Side-chain requirements for a nanobody against a nucleotidyltransferase domain

A helix that mixes long charged side chains with small nonpolar ones poses a double problem, because a binder must cover the nonpolar surface without leaving charges buried and unpaired. The site studied here, on a nucleotidyltransferase domain-containing protein from Candidatus Desantisbacteria, combined such a helix with an adjoining loop and the chain's C-terminus. All structures and binding outcomes described here were computed, not measured.

Target sequence: MKLFEEWQDRNEQGAKILKRCKAVLCDIVPNAELILYGSSARGKIDHESDIDILVLVNTLVDWNLTDTIRNAIYDISLEENVVISTIIREKSLWMSPDYCLLPLYQNINREGVMVK

Starting nanobody (VHH) sequence: QVQLQESGGGLVQAGGSLRLSCTASGRTDDIYAMGWFRQAPGKEREFVATVRWYTSRTDYADSVKGRFTISRDNAKNTVYLQMNSLKPEDTAVYYCAATDSADPLRDSYDLYWGQGTQVTVSS

Predicted structure:
């Protein structure tokens, strides 16, 4: 994965948006991990492209948690005038052998940016 | 590498008001929350109030809800604690605190601390 500090130097406003997301997520679930991936991780964020994030949590992912996280991220997306696409996974499941074979897992592992 | 400077403490009569301020300097980009703790003589330091830097969400200890208000000034890296309806039991040294963890401030182990400012409420 790429270093957040290096990505942040080229994407200051994007970094503020992602840190805002991280703060909200950690209020909902302690120790939440937030990973930027996709085109924004490879380049810079603009308002015409989706911000793709993976949220990893150390607790059971159920309907209530998913709804709470998605609503909180949606509110940020409206206030910041960006589109944020969110995948939410239990970390132990994401790190399992079945997930490690998926192209998305491999792309995130190679090109993703873990938000500090 | 974050330094915190408090001001605004003093002596006030019960029912009065004070406003504390705390300014952060150094690596302020790393701050996720700032807040206030207090310590009365012979007691443990206790949480008072916090504000989340990137969301502006606030939280308060039950003992101060409705009387104290925390706020921030983004341009000056400063937080304020407006303390109204002060009681003798609010007498303490008030410490500014900051965290570089995205987790809540009252759950953080590695807080940055100011030097403290004395607040004394006379009856």
């Amino acid at each position: 994965m790429k270093l957040f500090e290096e990505w942040q130097d080229r994407n200051e406003q994007g970094a503020k948006i992602l840190k805002r997301c991280k703060a909200v997520l950690c209020d909902i679930v302690p120790n939440a991990e937030l990973i930027l991936y996709g085109s924004s991780a490879r380049g810079k964020i603009d308002h015409e492209s989706d911000i793709d994030i993976l949220v990893l949590v150390n607790t059971l992912v159920d309907w209530n948690l998913t709804d709470t996280i998605r609503n909180a991220i949606y509110d940020i997306s409206l206030e910041e005038n960006v589109v944020i696409s969110t995948i939410i996974r239990e970390k132990s499941l994401w790190m399992s052998p079945d997930y490690c074979l998926l192209p998305l897992y491999q792309n995130i592992n190679r090109e993703g940016v873990m938000v500090k | 590498q974050v330094q915190l400077q408090e001001s605004g403490g003093g002596l006030v009569q019960a029912g009065g008001s004070l406003r504390l301020s705390c300014t952060a300097s150094g690596r302020t980009d790393d701050i996720y929350a700032m807040g206030w703790f207090r310590q009365a003589p012979g007691k443990e330091r206790e949480f008072v109030a916090t504000v989340r830097w990137y969301t502006s969400r606030t939280d308060y200890a039950d003992s101060v809800k409705g009387r104290f208000t925390i706020s921030r000034d983004n341009a000056k890296n400063t937080v304020y604690l407006q303390m109204n309806s002060l009681k003798p039991e609010d007498t303490a040294v008030y410490y500014c605190a900051a965290t570089d963890s995205a987790d809540p401030l009252r759950d953080s182990y590695d807080l940055y601390w100011g030097q403290g400012t004395q607040v004394t409420v006379s009856s």

Residues are numbered sequentially along each chain, not by an antibody scheme. In CDR1 of the starting binder, Asp29 made a backbone hydrogen bond to target Lys19, and Asp30 formed a salt bridge with target Lys116. Binder Tyr32 lay against target Lys19, Ala23 and Lys116 and hydrogen-bonded to the Lys116 backbone. In CDR2, Arg52 bonded to the backbone of target Ala23 and paired with target Asp27, Tyr54 rested on target Lys19 and Arg20, and Thr55 met target Val24. In CDR3, Ala102 sat against target Lys22 and Cys26, and Asp103 hydrogen-bonded to the backbone of target Asn31. Each mutant was built from, and compared with, the best binder so far, termed the baseline.

(1) Asp103→Asn was predicted to strengthen binding and became the baseline. The hydrogen bond to the backbone of target Asn31 survived, and the new amide added further hydrogen bonding and packing with that residue. An amide can donate as well as accept hydrogen bonds, which probably suited this neutral polar partner better than a carboxylate did.

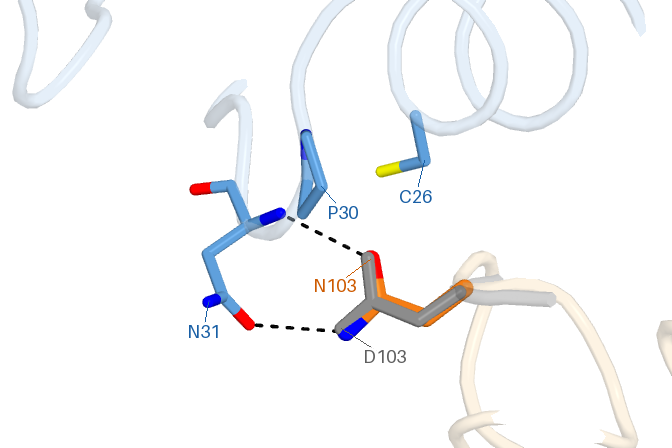
Asp103→Asn beside target Cys26, Pro30 and Asn31, with the old side chain in gray, the new one in orange and target residues in blue. Each close-up shows one of several predicted models, with close polar atoms joined by dashes; some don't hold up in repeat predictions, and the text doesn't count them.

(2) Asp29→Glu/Asp30→Pro/Tyr32→Phe came out far behind in the prediction and was discarded. In the baseline, binder Asp30 no longer held a steady contact, whereas Asp29 and Tyr32 still bonded to target Lys19 and Lys116, respectively. The mutant could not be placed reliably on the target. Loss of the tyrosine hydroxyl or a proline-imposed change in CDR1 shape may have contributed.

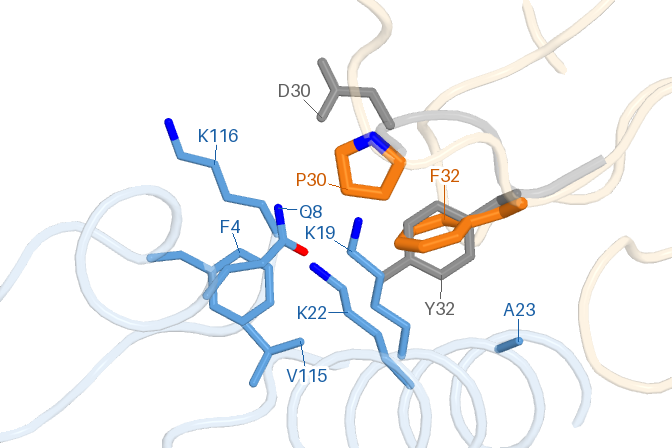
Tyr32→Phe and Asp30→Pro overlaid on the baseline pose, with target residues including Lys19, Ala23 and Lys116.

(3) Asp29→Tyr/Asp30→Leu/Arg52→Tyr was a much poorer predicted binder, and the baseline stood. It removed acidic groups from a loop near the target's lysines, along with the arginine that paired with target Asp27. Reduced charge complementarity was one possible cause, but no dependable model of the complex emerged.

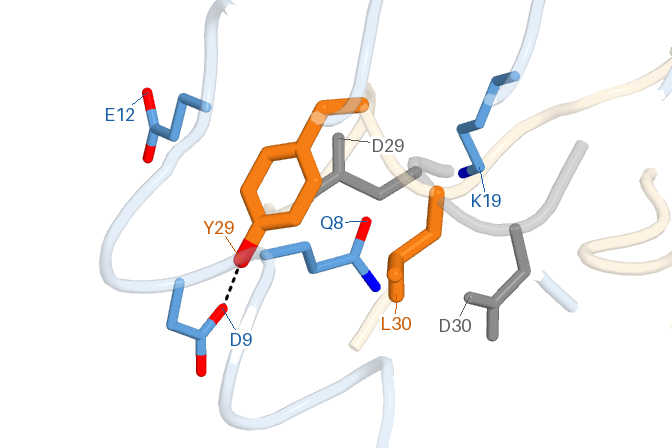
Asp29→Tyr and Asp30→Leu with target Gln8, Asp9, Glu12 and Lys19.

(4) Asp30→Ala/Tyr32→Asn/Ala102→Val was predicted to weaken binding greatly and was not kept. Its binding geometry was uncertain. Asparagine was probably too short to replace the ring lying across target Lys19, Ala23 and Lys116, and a branched valine may have crowded target Lys22 and Cys26, where alanine had fitted.

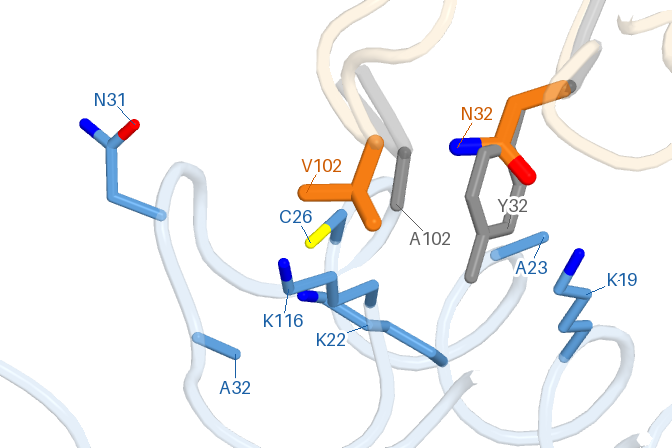
Ala102→Val and Tyr32→Asn overlaid on the baseline pose, near target Lys19, Lys22, Cys26 and Lys116.

(5) Tyr32→Phe alone gave a poorer predicted binder, so tyrosine stayed. Phenylalanine still lay against target Lys19 and Lys116, but lost the contact with Ala23 and the hydrogen bond to the Lys116 backbone. New packing between binder Arg52 and target Asp27 did not compensate. Since the two rings differ only by a hydroxyl, that group appeared to help tether CDR1 to the target's C-terminus.

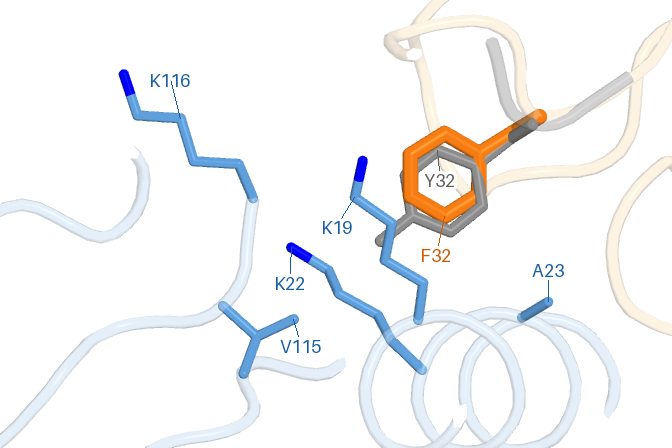
Tyr32→Phe among target Lys19, Lys22, Ala23, Val115 and Lys116.

(6) Arg52→Asn came out ahead in the prediction and was carried forward. The arginine had bonded to the backbone of target Ala23 and formed a salt bridge with Asp27, whereas asparagine only grazed Ala23, so these contacts did not explain the gain. In the resulting design, however, binder Arg57 paired with target Asp27, which may have made another arginine unnecessary beside this largely basic helix.

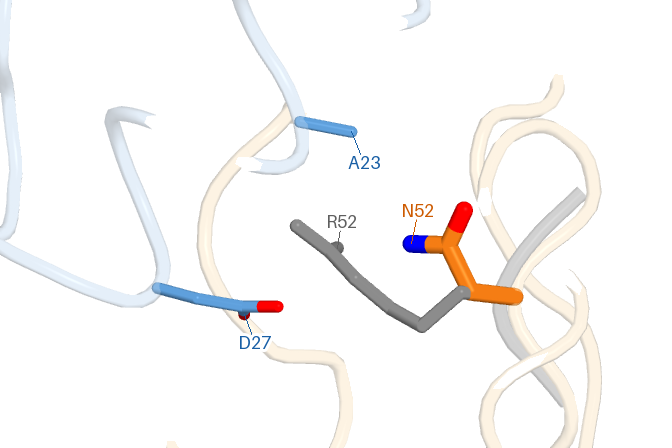
Arg52→Asn with target Ala23 and Asp27.

(7) Asn103→Asp/Asp107→Glu/Ser108→Asn was predicted to weaken binding and was set aside. Aspartate kept the packing against target Asn31 and the bond to its backbone, but lacked the amide's additional hydrogen bond. Binder positions 107 and 108 made no lasting contact before or after. The reversal at 103 was therefore the likeliest cause, in agreement with the first mutant.

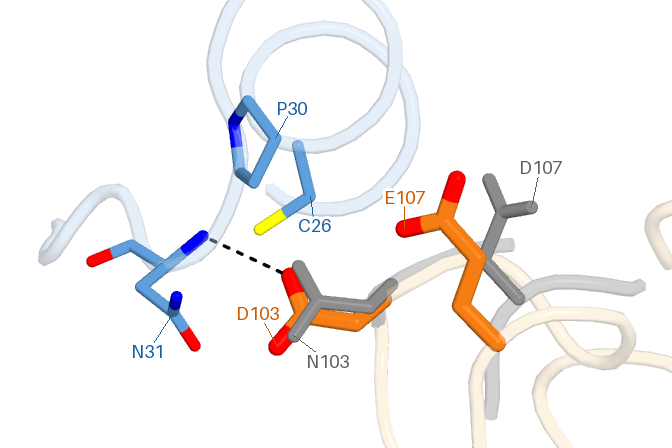
Asn103→Asp and Asp107→Glu with target Cys26, Pro30 and Asn31.

(8) Asn52→Leu/Tyr54→Asp/Asn103→Tyr fell far behind the baseline in the prediction and was dropped. No trustworthy pose was obtained. The mutations removed both the ring resting on target Lys19 and Arg20 and the amide bonded to target Asn31. Either loss could have mattered, and any attraction between the new aspartate and the basic helix was apparently insufficient.

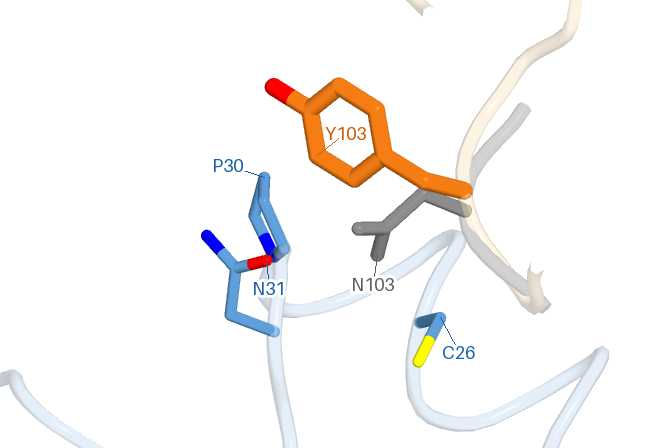
Asn103→Tyr overlaid on the baseline pose, with target Cys26, Pro30 and Asn31.

(9) With Asn52→Gly/Tyr54→Arg/Arg57→Glu, predicted binding was much weaker, and the baseline was retained. The mutant's position on the target was unresolved, but charge offered a plausible reading. Arginine replaced a ring next to target Lys19 and Arg20, and glutamate replaced the salt-bridge partner of target Asp27, so both would have faced like charges in the original arrangement.

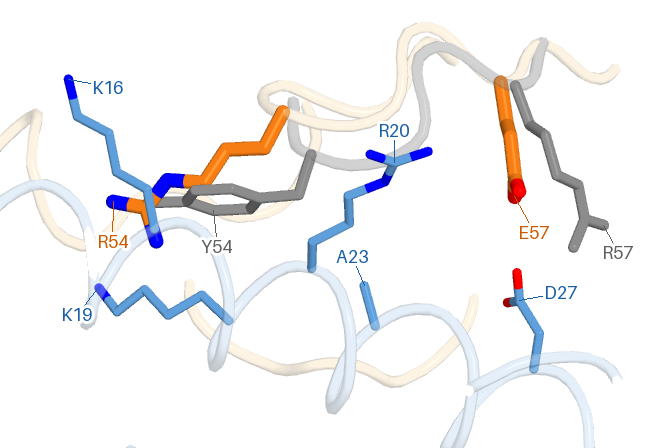
Tyr54→Arg and Arg57→Glu overlaid on the baseline pose, near target Lys19, Arg20 and Asp27.

(10) Thr55→Ile/Leu105→Ile/Tyr109→Glu was a better predicted binder, and all three mutations entered the baseline. Binder Thr55 had by then only brushed target Arg20, Ala23 and Val24, whereas isoleucine packed against Ala23, Val24 and Asp27. Binder Tyr32 also gained contact with target Lys22, while positions 105 and 109 remained without steady partners. Fuller coverage of the helix's nonpolar patch was a reasonable explanation, although the isoleucine at 55 was not tested alone.

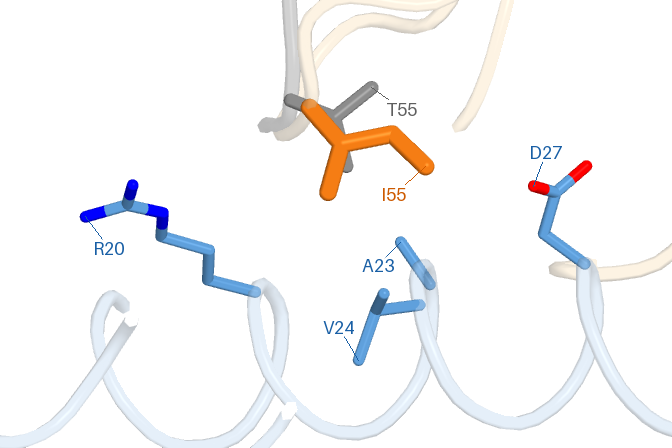
Thr55→Ile with target Arg20, Ala23, Val24 and Asp27.

(11) Asp107→Met was predicted to strengthen binding and was adopted. The aspartate had made no persistent contact, but methionine reached target Pro30, and binder Arg57 added packing to its salt bridge with target Asp27. A flexible nonpolar side chain can settle against a proline ring, and this probably extended the buried surface onto the target's loop.

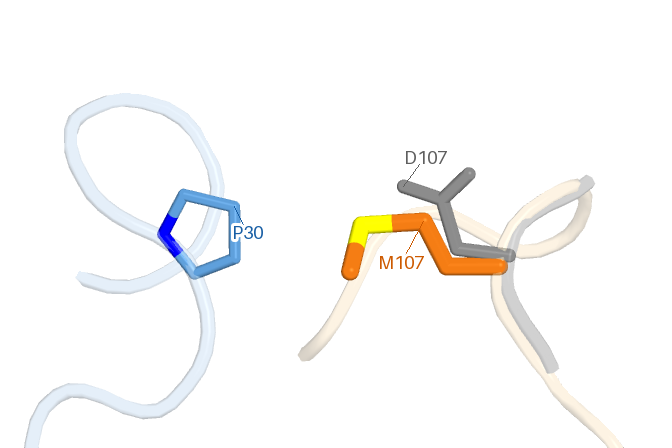
Asp107→Met with target Pro30.

(12) Asn103→Val produced a far poorer predicted binder and was rejected. Asparagine had packed against target Pro30 and Asn31 and hydrogen-bonded to the latter, including its backbone. Valine, with no polar side-chain group, merely skimmed target Cys26 and Asn31, and binder Ile55 lost its contact with target Asp27. So large an effect from one mutation suggested that the amide anchored this end of the interface.

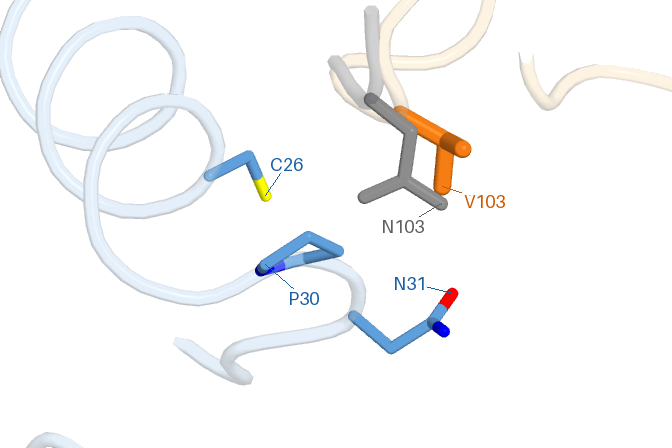
Asn103→Val with target Cys26, Pro30 and Asn31.

(13) Tyr32→Arg/Tyr54→Arg/Arg57→Gly came out far behind in the prediction, leaving the baseline unchanged. Both tyrosines had rested against basic target side chains, where arginines would probably be repelled, and glycine could not maintain the salt bridge to target Asp27. Without a credible pose, these explanations remained inferences from the baseline.

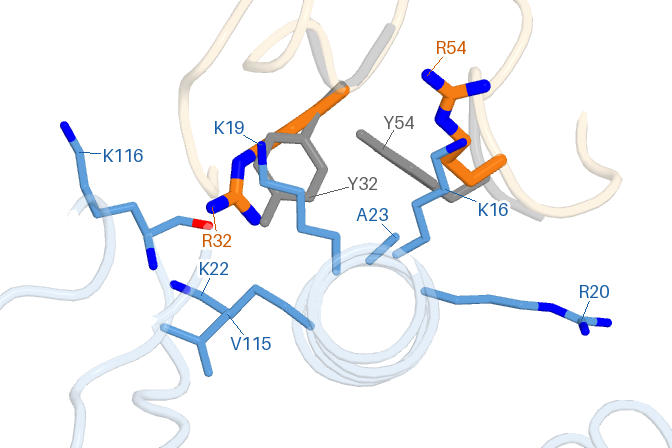
Tyr32→Arg and Tyr54→Arg overlaid on the baseline pose, near target Lys19, Arg20, Lys22 and Lys116.

(14) Ile31→Leu/Trp53→Leu/Ser56→Asp came out ahead in the prediction and became the baseline. None of these positions touched the target consistently before or after, so the contacts offered no explanation. Each adjoined a contacting binder residue, and an indirect effect on loop shape or overall charge was possible.

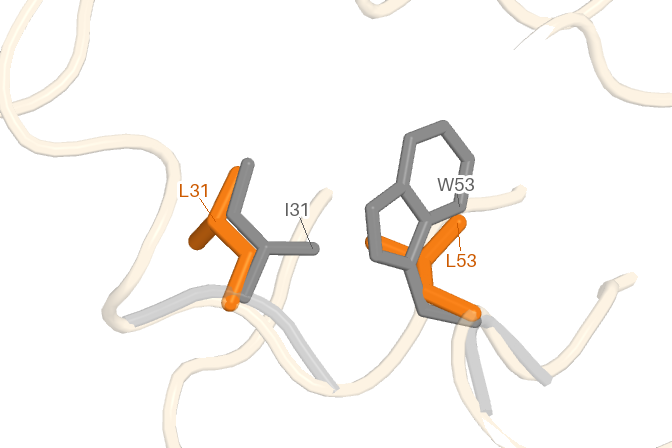
Ile31→Leu and Trp53→Leu, with no target residue near enough to be drawn.

(15) Ile55→Thr/Ala102→Phe/Asn103→Tyr was predicted to weaken binding severely and was not carried forward. The complex could not be modelled with confidence. The mutant gave up the isoleucine covering target Ala23 and Val24 and the amide engaging target Asn31. It also placed adjacent aromatic rings where smaller residues had fitted, perhaps crowding the surface around target Cys26.

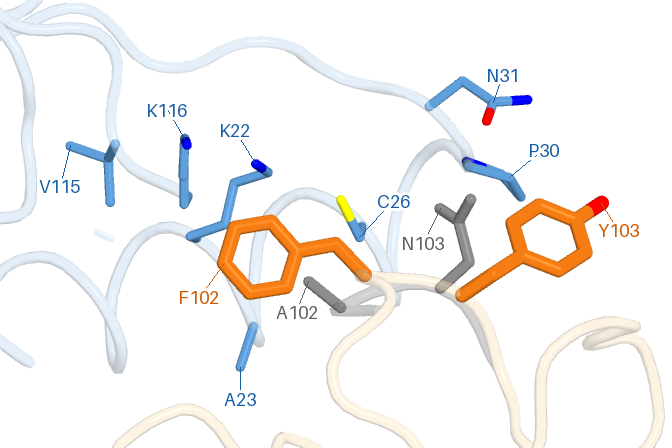
Ala102→Phe and Asn103→Tyr overlaid on the baseline pose, near target Lys22, Cys26, Pro30 and Asn31.

(16) Asp29→Glu/Tyr32→Phe/Ile55→Leu was a poorer predicted binder than the baseline, which was kept. Glutamate preserved the backbone hydrogen bond to target Lys19. Phenylalanine retained the ring's packing but lost the bond to the backbone of target Lys116, and leucine covered target Ala23 and Val24 but no longer Asp27. The missing hydroxyl had already been unfavorable alone, and the altered branching at 55 may have added to the cost.

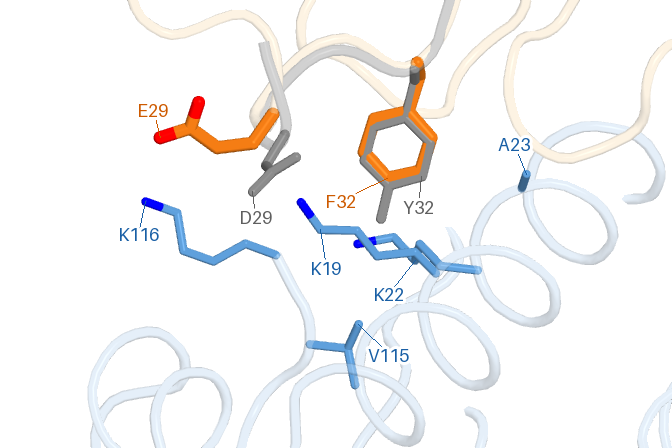
Tyr32→Phe and Asp29→Glu with target Lys19, Lys22, Ala23, Val115 and Lys116.

(17) For Tyr32→Asp/Ile55→Thr/Ala102→Gly, the prediction was much weaker binding, and the mutant was discarded. No well-defined pose was found. Each mutation shrank a side chain that had packed along the target helix between Lys19 and Asp27, so a broad loss of surface contact was the probable cause.

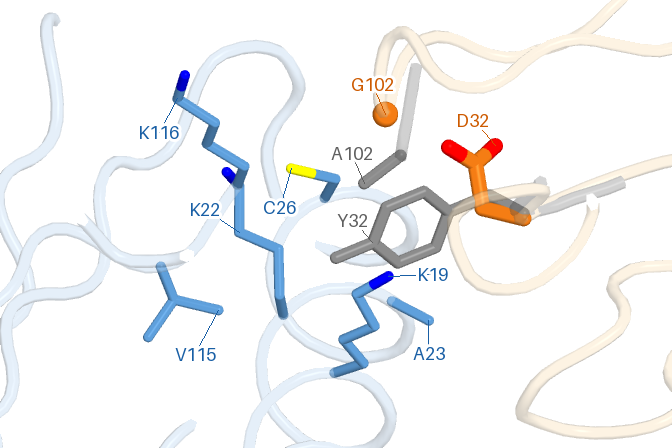
Tyr32→Asp and Ala102→Gly overlaid on the baseline pose, near target Lys19, Lys22, Cys26 and Lys116.

(18) Tyr32→Ser/Tyr54→His/Arg57→Asn trailed far behind in the prediction and was not adopted. Its placement on the target was unreliable. Serine kept a hydroxyl but probably lacked the reach to target Lys116, histidine offered target Lys19 and Arg20 a smaller ring, and neutral asparagine could not form a salt bridge with target Asp27. Their separate effects could not be distinguished.

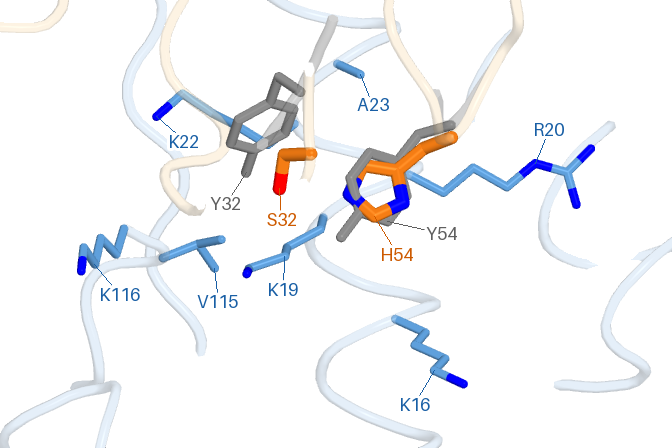
Tyr32→Ser and Tyr54→His with target residues including Lys19, Arg20, Ala23 and Lys116.

The best design overall was mutant 14, a far better predicted binder than the starting nanobody, with a confidently modelled interface. It carried Ile31→Leu/Arg52→Asn/Trp53→Leu/Thr55→Ile/Ser56→Asp/Asp103→Asn/Leu105→Ile/Asp107→Met/Tyr109→Glu.

Final sequence: QVQLQESGGGLVQAGGSLRLSCTASGRTDDLYAMGWFRQAPGKEREFVATVNLYIDRTDYADSVKGRFTISRDNAKNTVYLQMNSLKPEDTAVYYCAATDSANPIRMSEDLYWGQGTQVTVSS

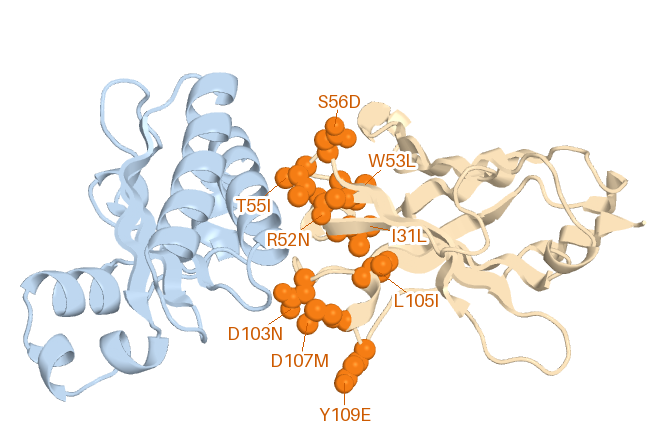
The whole final complex, with the target in pale blue, the binder in pale orange and side chains that differ from the start as orange spheres.

Taken together, the predictions favored a binder that packed along the helix and hydrogen-bonded to the segments beside it. The clearest evidence came from single mutations. These supported asparagine at 103, whose amide engaged target Asn31; tyrosine at 32, whose ring lay among the target's lysines while it bonded to the Lys116 backbone; and methionine at 107, against target Pro30. At binder position 52, asparagine was preferred to arginine despite making less contact.

The rest of the interface was varied only in combination, so its preferences were less certain. The favored arrangement had an aromatic Tyr54 on target Lys19 and Arg20, a branched nonpolar Ile55 over target Ala23 and Val24, a positive Arg57 at target Asp27, a small Ala102 against target Lys22 and Cys26, and a backbone hydrogen bond between position 29 and target Lys19. The predictions argued against removing the hydroxyl at 32 or the amide at 103. More tentatively, they disfavored charged or small replacements for the tyrosines at 32 and 54, bulky residues at 102 and 103, and loss of the positive charge at 57.